The target was a DUF523 domain-containing protein from Methanosarcina, and the sequence used may represent just one domain of it. Its binding site combined helical segments with loops, including an arginine-rich stretch and a loop containing proline and glycine.

Target sequence: MKKLETYKSPTSPDSFASPENPITPENPAVPRKYTLPEKPETDDSPKEILVLGHCLLNPLARLKGAKPATPVNPKGANIIQLPCPESMYLGMRRREITKDQLDHPSYRRFCRKIFTPLADMLEDLAANGIKLRIIGVPKSPSCGVYITSVGGEPGKSKEFHHNHTPGPGVFMEEIIKELEGRGVEFEIEDAGR

Starting minibinder, 63 residues: MTVEEIFKKYNTADEIFKFFKEYVKKGDKKYYLFFKYGSKYLSDEETQKLLTKAQYYLLELDQ

Predicted starting complex, target first:
Amino acid sequence: MKKLETYKSPTSPDSFASPENPITPENPAVPRKYTLPEKPETDDSPKEILVLGHCLLNPLARLKGAKPATPVNPKGANIIQLPCPESMYLGMRRREITKDQLDHPSYRRFCRKIFTPLADMLEDLAANGIKLRIIGVPKSPSCGVYITSVGGEPGKSKEFHHNHTPGPGVFMEEIIKELEGRGVEFEIEDAGR
Amino acid sequence: MTVEEIFKKYNTADEIFKFFKEYVKKGDKKYYLFFKYGSKYLSDEETQKLLTKAQYYLLELDQ
């Protein structure tokens, strides 16, 4: 069986002892052949991990009223989801915000702090031959790669105006700096735009 | 007091937030400076707390 359904279907419900189906040597609750397959045969192609901007998998982390990012369908992909730095720093009920409002040392240190454990893991994966592809959220002030948002004034909500500008958001800048500083190779892009 | 004088005198988010509310209530546009000075004068923990309180206060006023 090549999947948990057969592994779990094998036998979990049908193999458990019950008054109608007691455990005996001829009917064990666990499959008789308890051997894991030898290392499964795998394609020799280099493995890749997608490192996804948080809200590409969790649109609920986007601030209320923002246009959702184009979702990524992760089926079949090896995934590491980034934390949402804005939600962790300001909470889910935050207002619209721009890069220039987040571009201060305290937020940048926070971004580095929350990324460090992932950076450790990504460095190890890359050292073991895994290819890394980072996918950002276009126009995000924290998670954009090629396009981010600027120009909002703190505290204004009814006439909040912002522009887009080339370049990464704050969190993505800190991620790029960290991985480059470690000598970790990666590809990078924005989702569906 | 100016916003910078407030940050020089007080070092907790709770104390500074009281002045932030006064600035907002008076319509003094200099309240935006409270978003700028935190990293310079406060610990990272107090900076985050102040900015979160300020963001939520402004959001409540819009409702």

All structures and effects described here came from a structure prediction model, and real binding may differ.

The starting design met the target with helices 3 and 4. From helix 3, Tyr31 and Phe35 lay against target Pro154, while Ser39 hydrogen-bonded to target His104 and the backbone of Ser106. Helix 4 stretched between salt bridges from binder Asp44 to target Arg109 and from binder Asp62 to target Arg95. Each variant was built on the best design so far, called the template, and compared with it.

The L58V swap in helix 4 made no real difference to the prediction. Binder Leu58 had rested against target Arg95, whereas the shorter valine touched target Gly155. One contact apparently made up for the other, and the starting design remained the template.

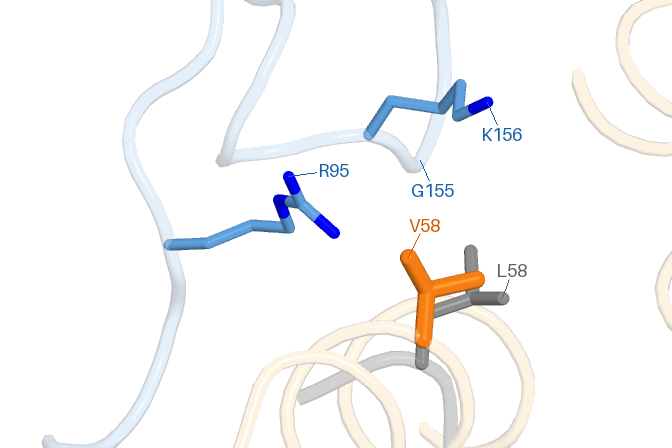
L58V beside target Arg95, Gly155 and Lys156, with the old side chain in gray, the new one in orange and target residues in blue. Only one of the repeated predictions is pictured each time, with dashes for its possible hydrogen bonds; the discussion ignores those that don't recur across predictions.

With L51I, also in helix 4, the variant was predicted to bind about as well as the template. Leucine and isoleucine both sat against target His104, which suggested that this contact tolerated a change in branching. Leu51 was retained.

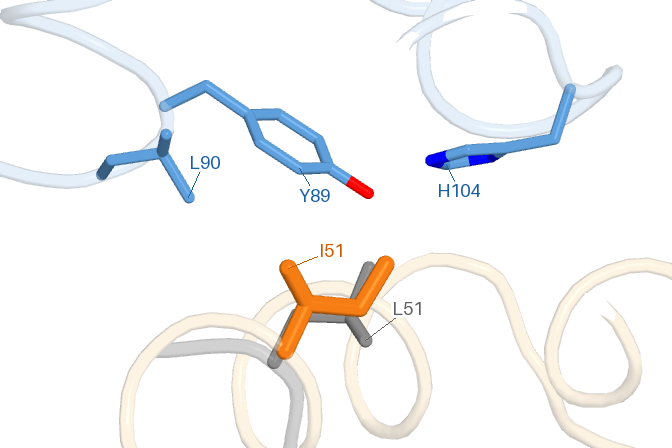
L51I with target Tyr89, Leu90 and His104.

Q55Y, a turn further along helix 4, came out far behind in the prediction. Binder Gln55 had fitted against target Leu90 and Arg95 and hydrogen-bonded to the Arg95 backbone. The variant could not be placed reliably on the target, so the contacts of the tyrosine were unknown. A large, rigid ring probably did not fit where a slender side chain had approached the target's main chain. The swap was dropped.

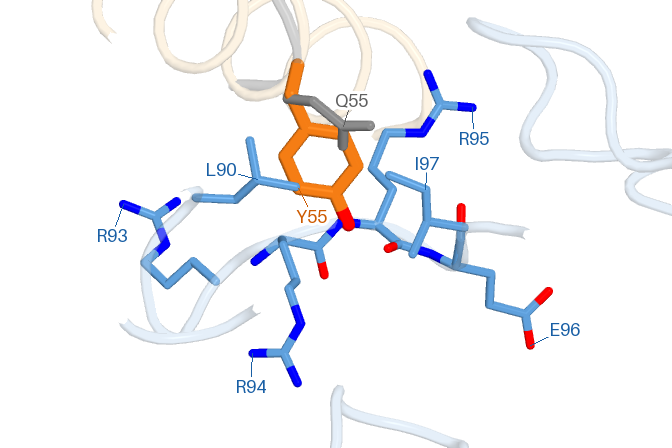
Q55Y laid onto the earlier design's pose, among target Leu90 and Arg93 through Ile97.

The Y56R variant was predicted to bind better and became the template. Tyr56, in binder helix 4, had hydrogen-bonded to the backbone of target Leu90 and leaned on target Arg93. The arginine lost that bond and stayed against Arg93, bringing two positive charges close together. Arginines can stack through their flat guanidinium groups, but the contacts themselves did not explain the gain.

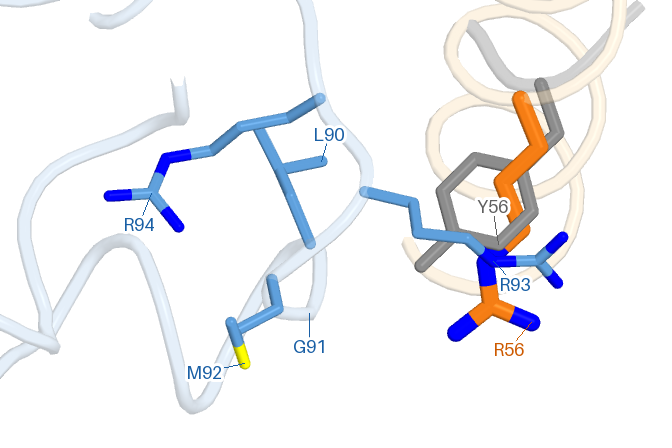
Y56R next to target Leu90, Gly91, Met92, Arg93 and Arg94.

T52V in helix 4 came out level in the prediction and was not kept. Binder Thr52 had hydrogen-bonded to the backbone of target Tyr89. Valine, similar in shape but lacking the hydroxyl, made a nonpolar contact with target Leu90 instead. Elsewhere, binder Leu51 picked up target Tyr89, and binder Asp44 lost its packing against target Arg109. The added hydrophobic contact may have offset the lost bond.

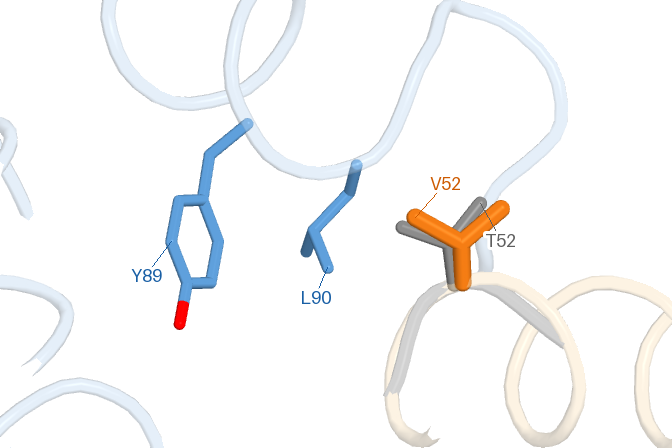
T52V facing target Tyr89 and Leu90.

In helix 3, Y32Q put the variant ahead in the prediction. Like the tyrosine, the glutamine touched target Pro154, and it added a hydrogen bond to target Glu153. Nearby, binder Lys29 formed a salt bridge with Glu153, and binder Tyr31 exchanged its contact with target Gly155 for a hydrogen bond to the Pro154 backbone. Binder Ser39 lost its bonds to target His104 and Ser106 and simply rested on the latter. Removing the bulky ring may have let the helix settle against this loop, so the gain need not have come from the glutamine's own bond. The swap was carried forward.

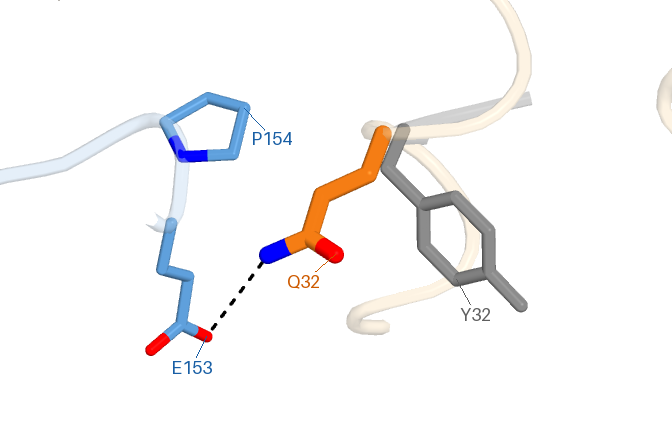
Y32Q with target Glu153 and Pro154.

Predicted binding held steady with L58W. Where binder Leu58 had touched only target Arg95, the tryptophan spread across Arg95, Pro154 and Gly155. Binder Ser39 regained its hydrogen bonds and binder Arg56 bonded to the backbone of target Arg93, but a salt bridge from binder Glu60 to Arg93 was lost. Covering more of the target brought no net benefit, and Leu58 stayed.

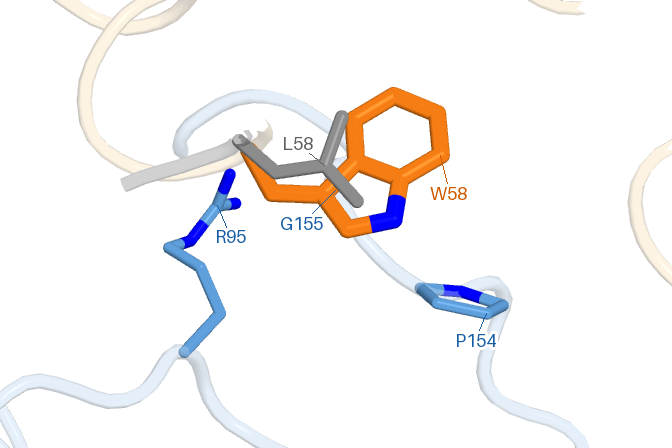
L58W alongside target Arg95, Pro154 and Gly155.

At the neighboring position, L59Y came out ahead in the prediction and entered the template. Binder Leu59 had lain along target Arg93, Arg94 and Arg95. The tyrosine kept Arg93 and Arg94 and reached target Lys64 in place of Arg95. An aromatic ring offers a flat surface to the long side chains of lysine and arginine and can attract their positive charges, which plausibly suited this basic patch.

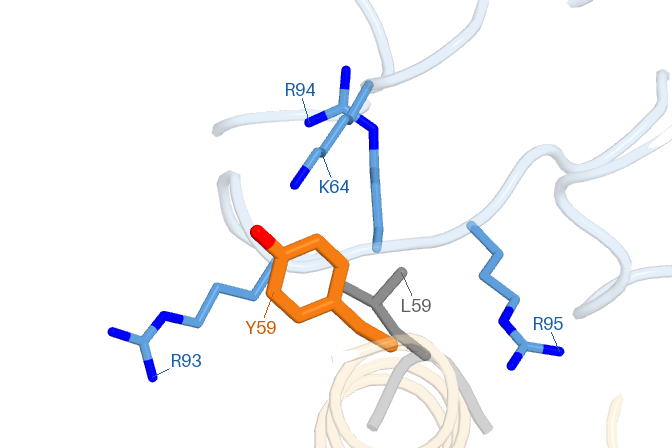
L59Y among target Lys64, Arg93, Arg94 and Arg95.

D62S, near the end of helix 4, was predicted to bind neither better nor worse. The salt bridge from binder Asp62 to target Arg95 became a hydrogen bond from the serine. Binder Tyr59 also gained contact with Arg95 as Leu58 lost it, and binder Tyr31 settled against target Pro154. A neutral polar partner for Arg95 seemed sufficient here, though the template kept its aspartate.

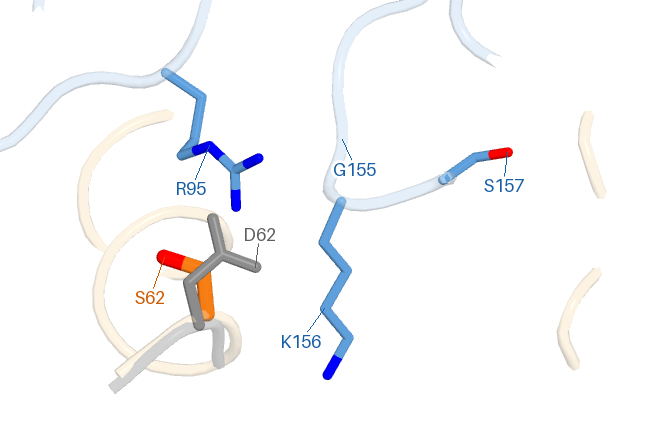
D62S near target Arg95, Gly155, Lys156 and Ser157.

The Q55E swap left the prediction essentially unchanged and was set aside. Binder Gln55 had touched target Leu90 and Arg94 and bonded to the Arg95 backbone, and the glutamate retained only the Arg94 contact. Binder Ser39 recovered its hydrogen bonds, and binder Tyr59 reached target Arg95. Since the backbone bond could go without an evident penalty, the large setback with tyrosine more likely reflected bulk, although glutamate's charge may also have compensated beside the arginines.

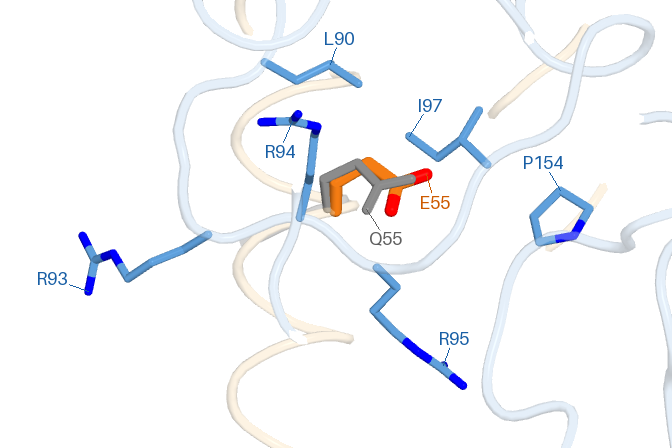
Q55E with target Leu90, Arg93 through Arg95, Ile97 and Pro154.

A variant combining L58K and Y59R was predicted to bind worse and was discarded. Binder Lys58 kept the leucine's contacts with target Arg95 and Gly155 and added a bond to the Gly155 backbone, but its charge sat close to that of Arg95. Binder Arg59 still touched target Lys64 and Arg93, reached Arg95, and bonded to the backbone of Arg94. Extra positive charge against a basic surface, loss of the ring, or both may have outweighed the new bonds. Neither swap was tested alone.

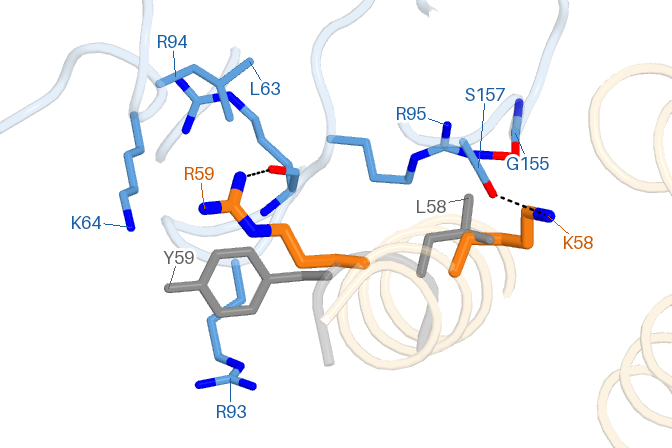
L58K and Y59R amid target residues including Lys64, Arg93 through Arg95 and Gly155.

Y59F matched the template in the prediction. The phenylalanine lay against target Lys64, Arg93 and Arg94 just as the tyrosine had, and binder Tyr31 gained contact with target Pro154. This pointed to the ring as the useful part of binder Tyr59, with little owed to the hydroxyl. The template was unchanged.

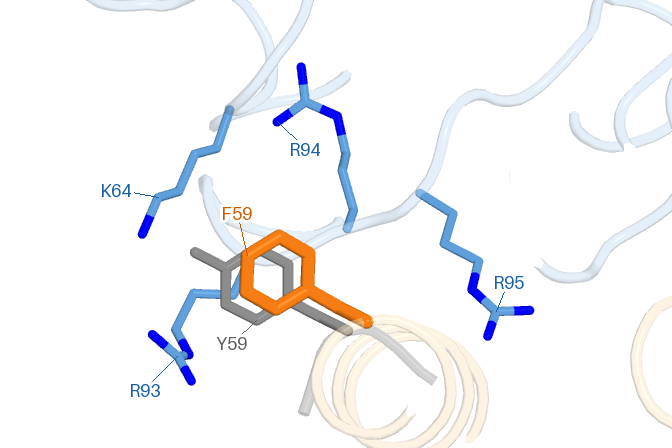
Y59F beside target Lys64 and Arg93 through Arg95.

At the binder's C-terminus, Q63W had no appreciable effect on predicted binding and was not adopted. The glutamine had only grazed target Lys64, and the tryptophan found no lasting partner. Binder Tyr31 gained contact with target Pro154, while binder Tyr59 replaced Leu58 against target Arg95. The chain end was perhaps too mobile to hold a large side chain on the target.

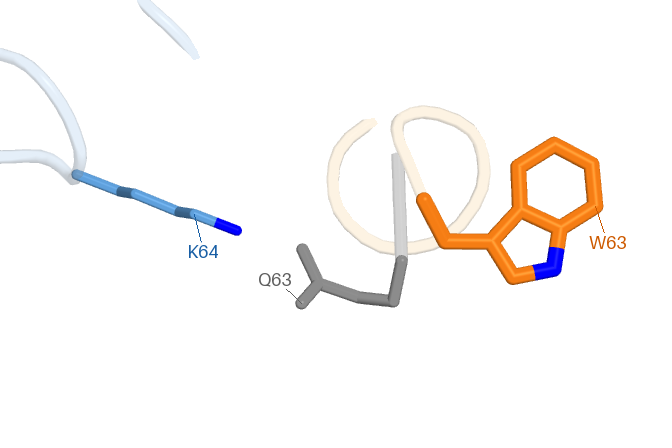
Q63W and target Lys64.

Together, K30S and F35Y in helix 3 came out ahead in the prediction, and both joined the template. Binder position 30 had no consistent contact with the target as either lysine or serine. Binder Phe35 had rested on target Pro154, whereas the tyrosine lay against target Ile97 and Gln101. Binder Ser39 regained its bonds to target His104 and the Ser106 backbone, and binder Asp44 added one to Ser106. The relocated ring may have seated the helix better, but an indirect effect of Ser30 was also possible, so the gain belonged to the pair.

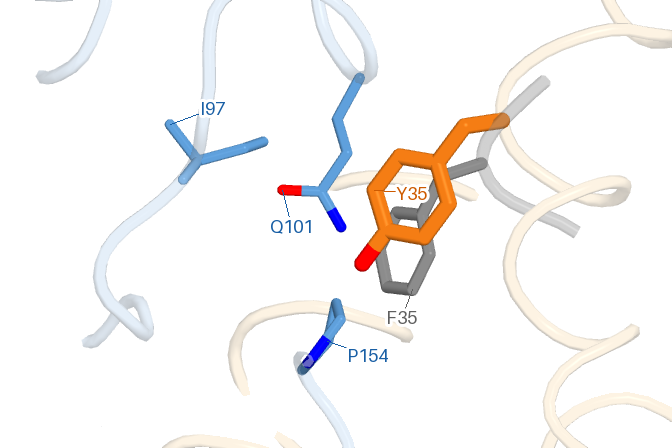
F35Y with target Ile97, Gln101 and Pro154.

The Q32G variant was predicted to bind about the same, and the glutamine stayed. In this template binder Gln32 touched target Pro154 with no bond to Glu153, and the glycine only brushed Pro154. That the whole side chain was dispensable supported the idea that Y32Q had helped mainly by removing the tyrosine.

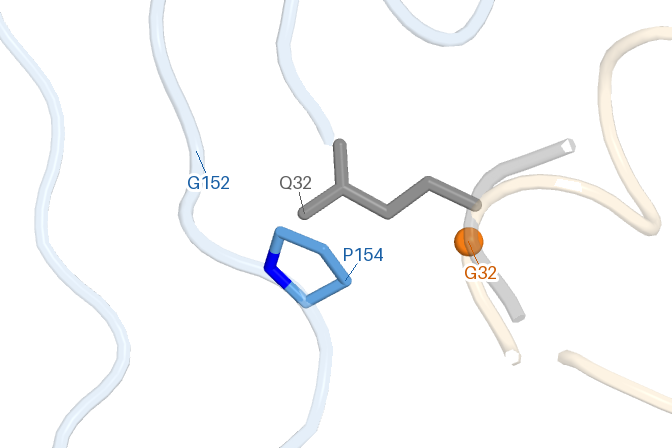
Q32G near target Gly152 and Pro154.

The best design overall carried K30S, Y32Q, F35Y, Y56R and L59Y. It came out far ahead of the starting design in the prediction, with a confidently modelled interface.

Final sequence: MTVEEIFKKYNTADEIFKFFKEYVKKGDKSYQLFYKYGSKYLSDEETQKLLTKAQRYLYELDQ

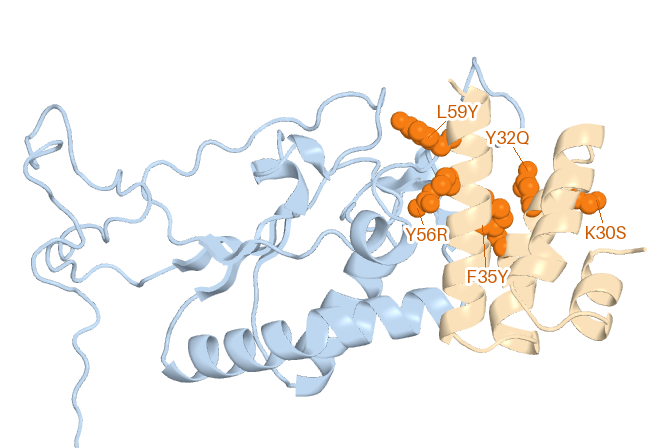
The final complex, with the target in pale blue, the binder in pale orange and side chains that differ from the start as orange spheres.

Overall, the predictions favored a binder whose helix 4 followed the target's arginine-rich loop, with an aromatic ring at binder position 59 against target Lys64, Arg93 and Arg94, and a slender glutamine or glutamate at 55. Arginine was preferred to tyrosine at 56, for unclear reasons. On helix 3, they favored glutamine or glycine over tyrosine at 32, and Tyr35 against target Ile97 and Gln101, tested only together with Ser30. Binder Lys29, Tyr31, Lys36, Ser39, Asp44, Gln48 and Glu60 supplied further polar contacts but were never varied. There was latitude for leucine or isoleucine at binder position 51, threonine or valine at 52, small or large hydrophobic residues at 58, and aspartate or serine at 62, while extra bulk at 58 or 63 earned nothing. The changes to avoid, as modelled, were a bulky ring at 55 and paired positive charges at 58 and 59 facing the target's basic patch.